The target was UPF0250 protein BegalDRAFT_0223.

Target sequence: MTPDENDELFNFPCEFPIKVMGFAELGFDALVIEIVQRHCQHELHKEAISLRTSSGGKYMAVTVTFTAHSREQLDALYQELTGHQKITMVL

Starting binder: SLLARLIMLLKLIKKTIKALKKFYKKLKKIGAPKTLINSAKSAIKESEKLYKRIAKTGNPEGGYDEMTAILYKNFSPSEFDQFSDFAINQ

Predicted structure:
């Protein structure tokens, strides 16, 4: 088995569950899905999307699993999500 | 602008490190498996190195990918879900 010295970044293409957090407002999930869809070449399936609410109900996390094809795609997606005023954290 | 992008990236990394440190502290307190505790510890170390390097170079390019890669390298999918569930409640 060879050392993984050359695998410091993702092995594309890969399944990528991006976690997007913000205030639990009506339409937050739709906002996140719309942004991620614009960076994907394939339609997101319902099974690729999951929602969680913080224990106090104040925040929502939308997890979208999509196929990531490149480092550039991920950086562009993260940059758009992080720059959005309704999004408080992206994991 | 480049400066604005740098500031947002560093903010995200710093916020992630803060969440990781709180997670690490909780894991130690509840006696979580050593492998998970060590994964959190390693993720903190790698994230701090990344923060310092980007702050020093002033180059935000690829930084979101690198921050995310640190998390995925150190956590299994289920461990990453545990961390993210913890983080949303902070």
């Amino acid at each position: 088995m060879t050392p993984d010295e050359n695998d410091e970044l993702f092995n594309f293409p890969c399944e990528f569950p991006i976690k997007v957090m913000g205030f639990a407002e009506l339409g937050f999930d739709a906002l996140v899905i719309e942004i991620v869809q614009r960076h994907c070449q394939h339609e997101l399936h319902k099974e690729a999307i999951s929602l969680r609410t913080s224990s106090g109900g104040k925040y929502m996390a939308v997890t979208v699993t999509f196929t990531a094809h490149s480092r550039e795609q991920l950086d562009a997606l993260y940059q758009e999500l992080t720059g959005h005023q309704k999004i408080t954290m992206v994991l | 602008s480049l400066l604005a992008r740098l500031i947002m990236l560093l903010k995200l990394i710093k916020k992630t490190i803060k969440a990781l440190k709180k997670f690490y502290k909780k894991l130690k307190k509840i006696g979580a498996p050593k492998t998970l505790i060590n994964s959190a510890k390693s993720a903190i170390k790698e994230s701090e190195k990344l923060y310092k390097r980007i702050a020093k170079t002033g180059n935000p390019e690829g930084g979101y990918d690198e921050m995310t890669a640190i998390l995925y390298k150190n956590f299994s999918p289920s461990e990453f879900d545990q961390f993210s569930d913890f983080a949303i409640n902070q």

Every structure and outcome here came from comparing computed predictions, and none was measured.

The first step, Y64S, had no real effect on predicted binding. Tyr64, in the binder's third helix, had rested against the target's Tyr78, Gln79 and Thr82. The serine variant could not be placed reliably on the target, so the tie was hard to interpret. The starting design remained the incumbent.

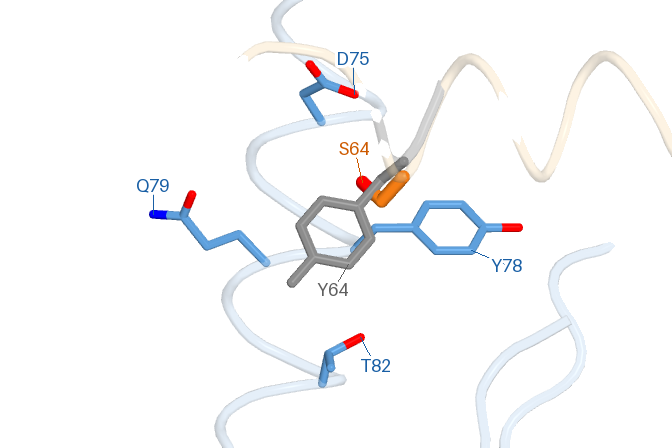
Y64S overlaid on the earlier pose, with the old side chain in gray, the new one in orange and target Asp75, Tyr78, Gln79 and Thr82 in blue. Here and below, any dashes link polar atoms that lie close in one sampled model; only those that persist from model to model count as bonds in the text.

Next came R5Y, and modelled binding dropped. Arg5, in the binder's first helix, had leaned on target Gln79 and hydrogen-bonded to it. A stiff ring may have suited that polar partner less than a flexible chain did, though the variant gave no trustworthy pose to check. Arginine stayed.

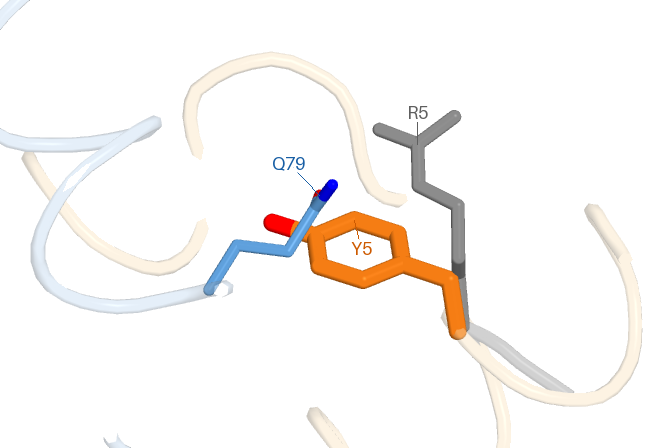
R5Y overlaid on the earlier pose, beside target Gln79.

With I88L, predicted binding improved greatly. Ile88, in the binder's fourth helix, had touched target Ser54, Tyr59, Met60 and Ala61. Leucine kept all of these and also reached Met21 and Arg52 on the target's strands. The two side chains are the same size, but leucine branches farther from the backbone, which probably let it spread across more of this surface. This variant became the incumbent.

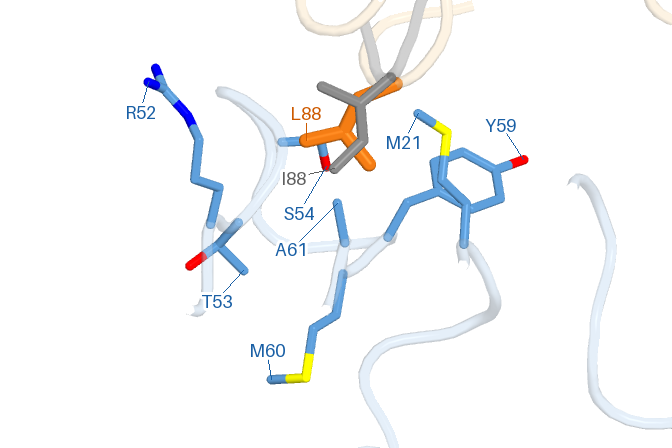
I88L among target Met21, Arg52, Ser54, Tyr59, Met60 and Ala61.

The swap G62E loosened the binder's computed grip sharply and was discarded. Gly62, in the loop before the third helix, had hydrogen-bonded through its backbone to target Asp75. Glutamate traded that bond for a salt bridge with target Arg71. Elsewhere, binder Tyr64 gained a hydrogen bond to target Thr82, but binder Tyr64, Asp65 and Asn89 lost their packing against target Asp75, Phe10 and Ser54, respectively. The loop may have needed glycine's flexibility, or Asp75 may have repelled the added negative charge.

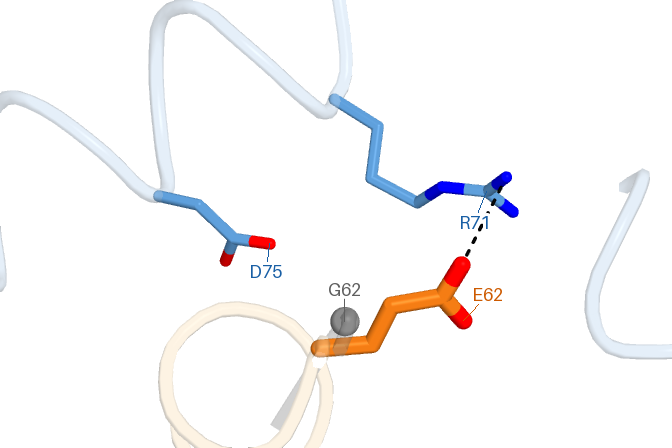
G62E beside target Arg71 and Asp75.

Y64V was strongly unfavorable in the prediction, and tyrosine stayed. In the incumbent, Tyr64 lay against target Asp75, Tyr78 and Gln79, with a hydrogen bond to Gln79. No dependable pose emerged for valine. Since serine had been tolerated, losing the ring seemed an incomplete explanation. Perhaps a nonpolar side chain branching right beside the backbone fitted poorly at the start of this helix.

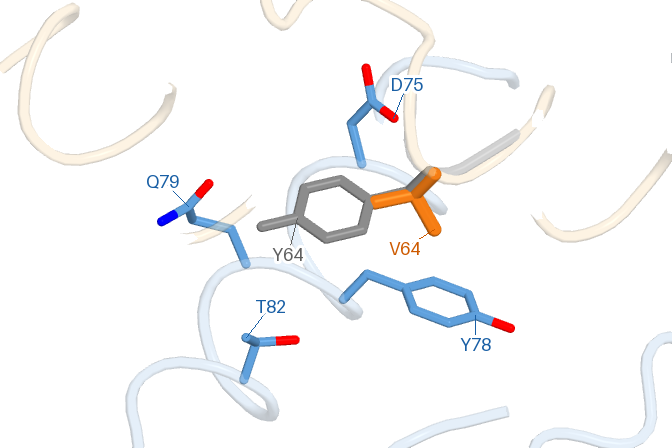
Y64V overlaid on the earlier pose, near target Asp75, Tyr78, Gln79 and Thr82.

The next step tried A87V, and modelled binding rose. Ala87, in the binder's fourth helix, had only grazed target Met21 and Met89. Valine settled against both methionines and target Leu91, suggesting that its extra methyl groups filled spare room over a hydrophobic patch. The swap joined I88L in the incumbent.

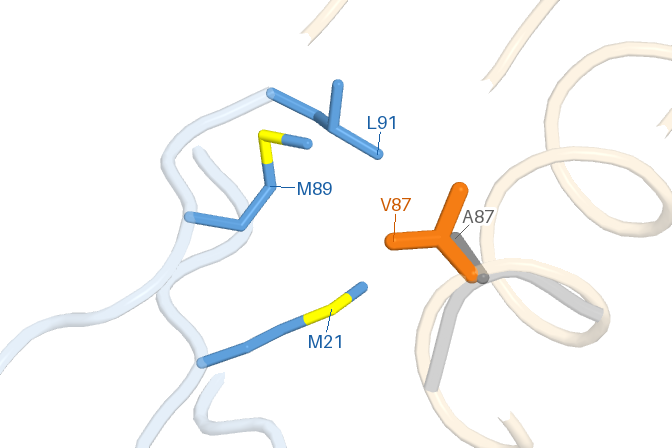
A87V with target Met21, Met89 and Leu91.

With A69V, predicted binding held. Ala69, in the third helix, had touched target Phe10. Valine added target Leu9, but binder Glu66 lost its own contact with that leucine, so the changes may have cancelled out. Alanine was retained.

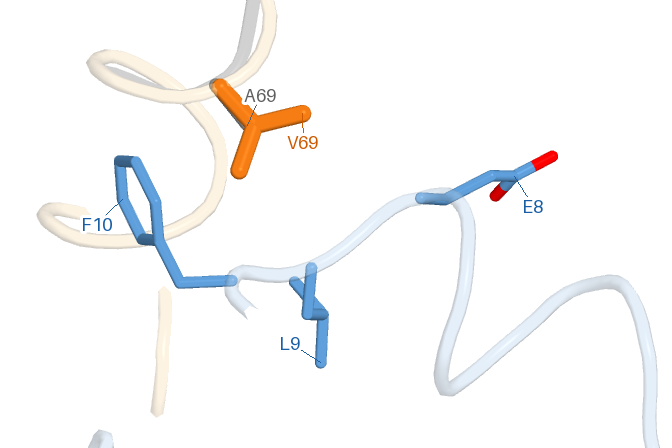
A69V near target Glu8, Leu9 and Phe10.

D65T tightened the binder's computed grip. Asp65, in the third helix, had touched target Phe10, formed a salt bridge with Arg71 and bonded through its backbone to Asp75. Threonine gave up the salt bridge, kept the rest, and added hydrogen bonds to Asp75 and the backbone of Arg71. Binder Gly63 also gained a backbone bond to Asp75. Removing a negative charge beside that target aspartate plausibly helped the helix settle against it. D65T was carried forward with A87V and I88L.

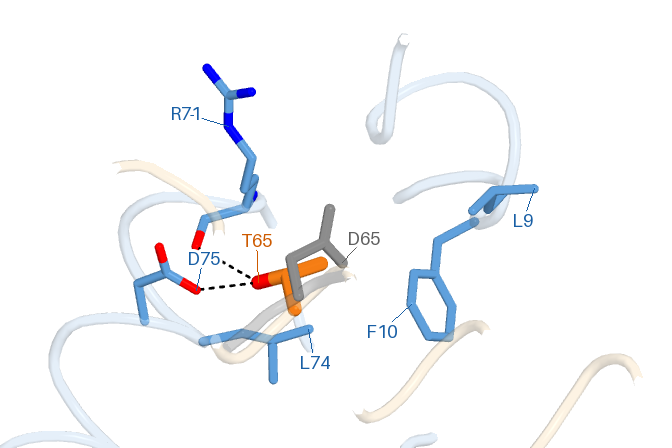
D65T among target Leu9, Phe10, Arg71, Leu74 and Asp75.

Y64S, repeated on this incumbent, had little predicted effect. Serine stayed against target Asp75 and Tyr78, lost Gln79 and Thr82, and added a side-chain hydrogen bond to Asp75. Binder Lys11 and Leu12 picked up target Thr82 and Tyr78, respectively, while binder Thr65 lost its hydrogen bonds to the target. The interface appeared to compensate for the missing ring with no net gain, so Tyr64 stayed.

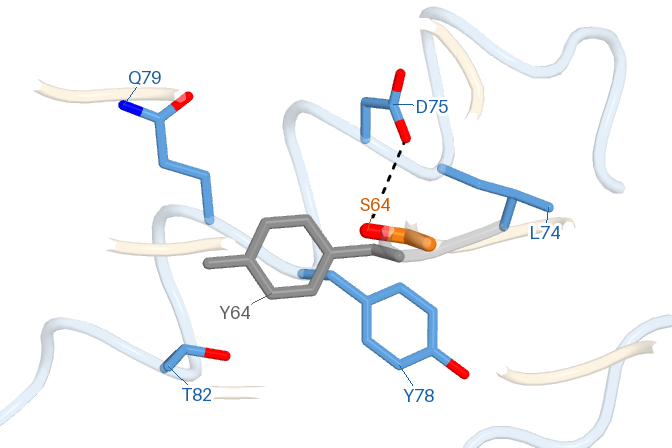
Y64S with target Leu74, Asp75, Tyr78, Gln79 and Thr82.

Then came T68V, and modelled binding held steady. Thr68, in the third helix, had nestled against target Phe10, Phe16 and Tyr78 and hydrogen-bonded to the tyrosine. Valine, nearly the same shape, kept those aromatic neighbors without the bond, while binder Ala69 slipped off target Leu9. Shape seemed to matter more here than the hydroxyl. The incumbent stood.

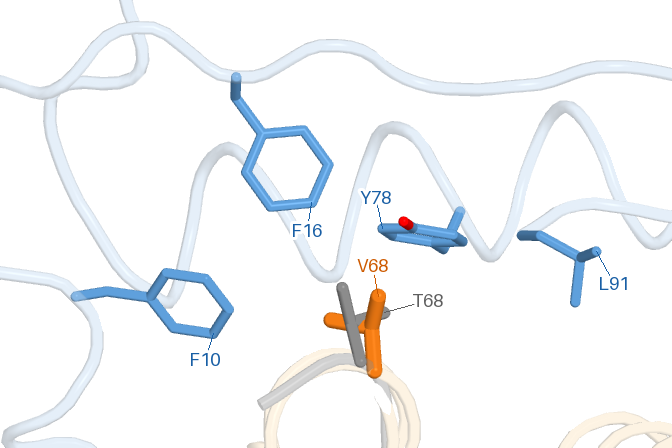
T68V among target Phe10, Phe16, Tyr78 and Leu91.

With E66A, expected binding was about the same. Glu66, in the third helix, had only brushed target Asn6, and alanine made no consistent contact. There was apparently little to lose, and the swap was not kept.

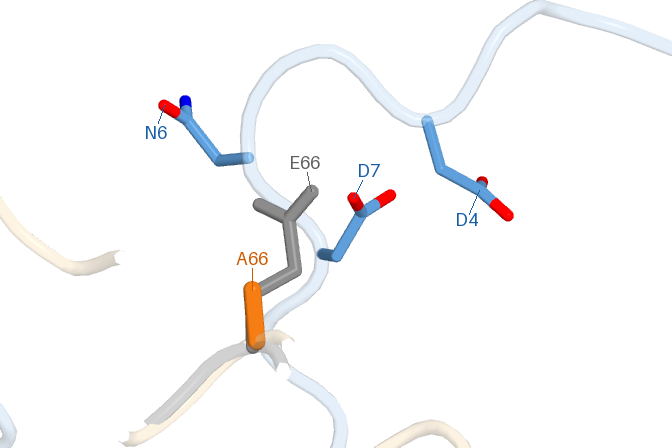
E66A near target Asp4, Asn6 and Asp7.

R5K left the computed grip as it was. Lysine lay against target Gln79 just as binder Arg5 did, a reasonable result for another long, flexible, positively charged side chain. The incumbent kept arginine.

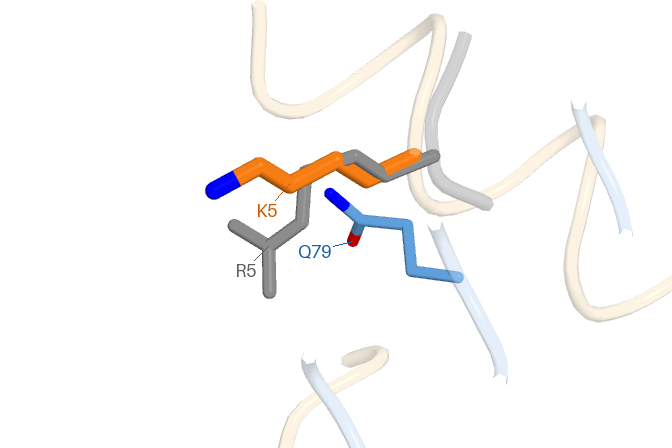
R5K beside target Gln79.

E66L made no real difference to predicted binding. Leucine lost binder Glu66's faint touch on target Asn6 and found no lasting partner of its own. A hydrophobic side chain generally needs a surface to bury itself against, and this position seemed to offer none. Glutamate remained.

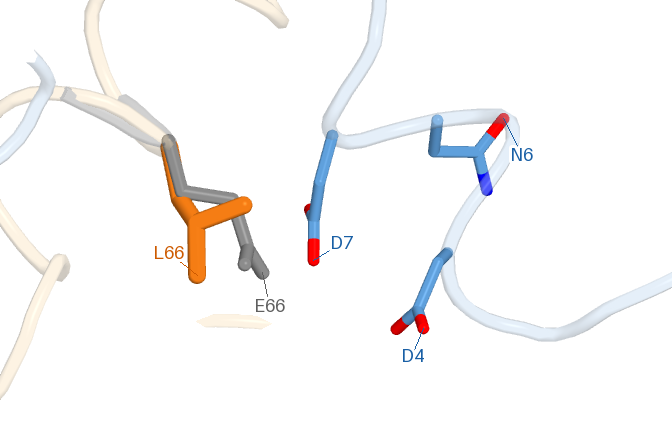
E66L near target Asp4, Asn6 and Asp7.

Another step tried T65Y, and modelled binding stayed level. Like binder Thr65, tyrosine touched target Phe10 and Arg71 and bonded through its backbone to Asp75. It also reached target Phe12 and hydrogen-bonded to Asn6 and Asp7. However, threonine's side-chain bonds disappeared, as did binder Gly63's bond to Asp75, and binder Ala69 shifted from target Leu9 to Asn6. Gains and losses apparently balanced between these two uncharged residues, and threonine stayed.

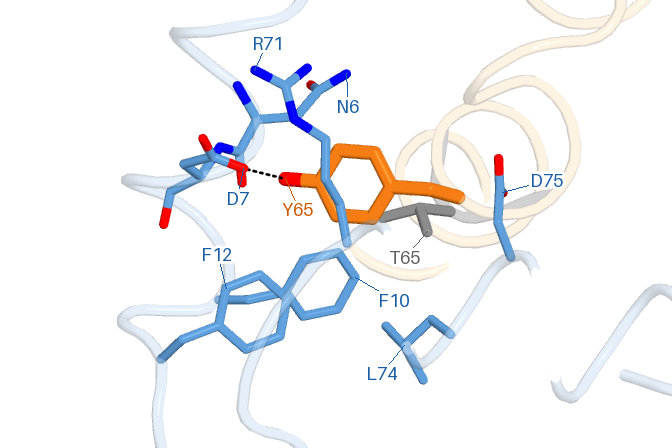
T65Y among target Asn6, Asp7, Phe10, Phe12, Arg71 and Asp75.

With T16L, predicted binding held. Thr16, in the binder's first helix, had skimmed target Met89, and leucine made only glancing contact with Met89 and Leu91. Binder Met67 gained a contact with target Tyr78, but the added packing was presumably too light to matter. The swap was set aside.

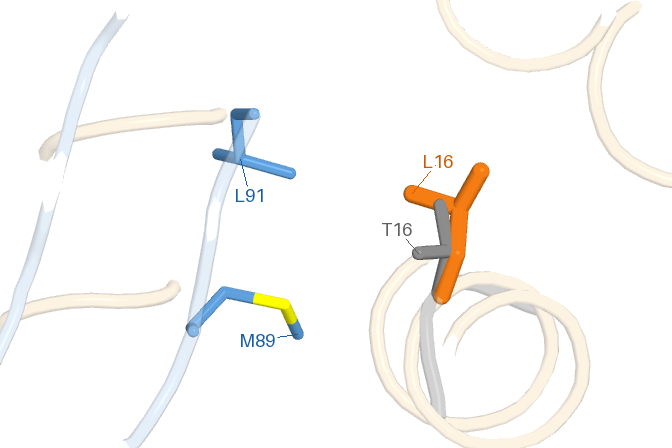
T16L near target Met89 and Leu91.

N89E kept the computed grip about where it was. Binder Asn89, at the end of the fourth helix, had touched target Ser54 and hydrogen-bonded to both the backbone and side chain of Ser55. Glutamate reproduced those interactions with this target loop and added packing against Ser55. The similar bonding likely explained the tie, and asparagine stayed.

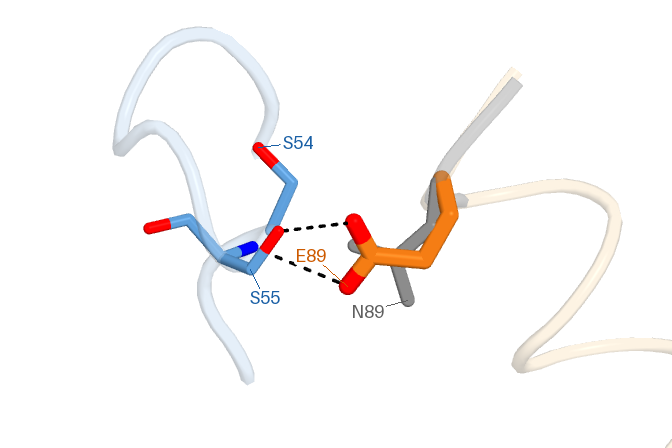
N89E beside target Ser54 and Ser55.

R5Q was neutral in the prediction. Glutamine preserved binder Arg5's contact with target Gln79, suggesting that a flexible polar chain was enough even without a positive charge. The incumbent was unchanged.

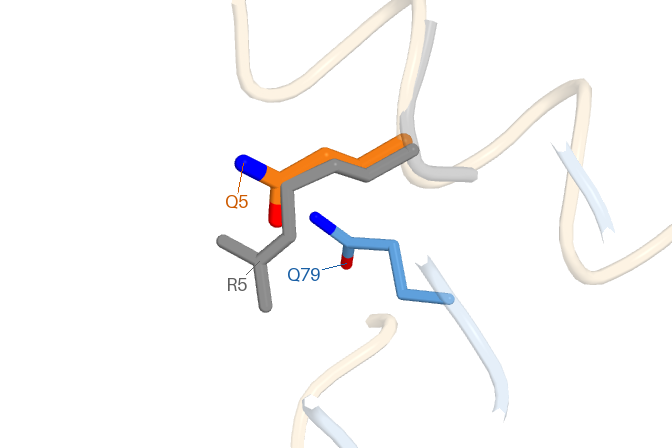
R5Q beside target Gln79.

The best design overall was D65T/A87V/I88L, which had a confidently modelled interface and was predicted to bind far better than the start.

Final binder: SLLARLIMLLKLIKKTIKALKKFYKKLKKIGAPKTLINSAKSAIKESEKLYKRIAKTGNPEGGYTEMTAILYKNFSPSEFDQFSDFVLNQ

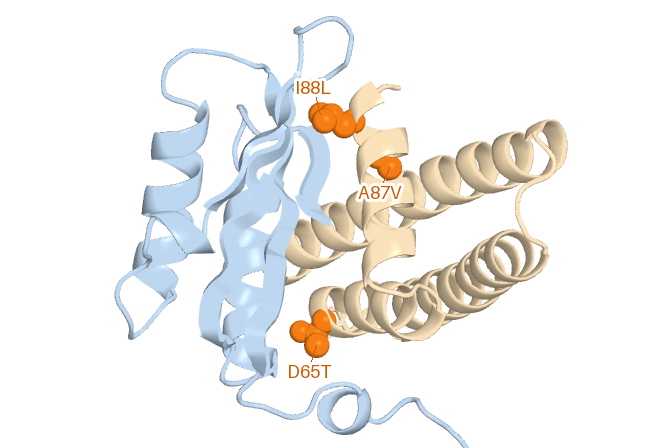
The whole final complex, with the target in pale blue, the binder in pale orange and the D65T/A87V/I88L side chains as orange spheres.

Above all, the predictions favored well-fitted hydrophobic side chains over the target's strands: leucine at binder position 88, reaching target Met21 and Arg52, and valine at 87, against target Met21, Met89 and Leu91. Around target Asp75, they favored glycine at binder position 62 and an uncharged residue at 65, where threonine and tyrosine did about equally well. Hydrogen bonds to Asp75 appeared more valuable than salt bridges with target Arg71.

Other binder positions allowed a choice: arginine, lysine or glutamine at 5, tyrosine or serine at 64, threonine or valine at 68, and asparagine or glutamate at 89. Binder Tyr72 against target Phe10, Phe16 and Pro17, binder Phe80 and Phe83 against target Leu91, and salt bridges from binder Asp81 and Asp85 to target Lys19 and Arg52 also supported the modelled interface, though no swap tested them.

More hydrophobic residues at binder positions 16, 66 and 69 brought no predicted benefit. The swaps the predictions argued against were tyrosine at 5 and, most strongly, glutamate at 62 and valine at 64.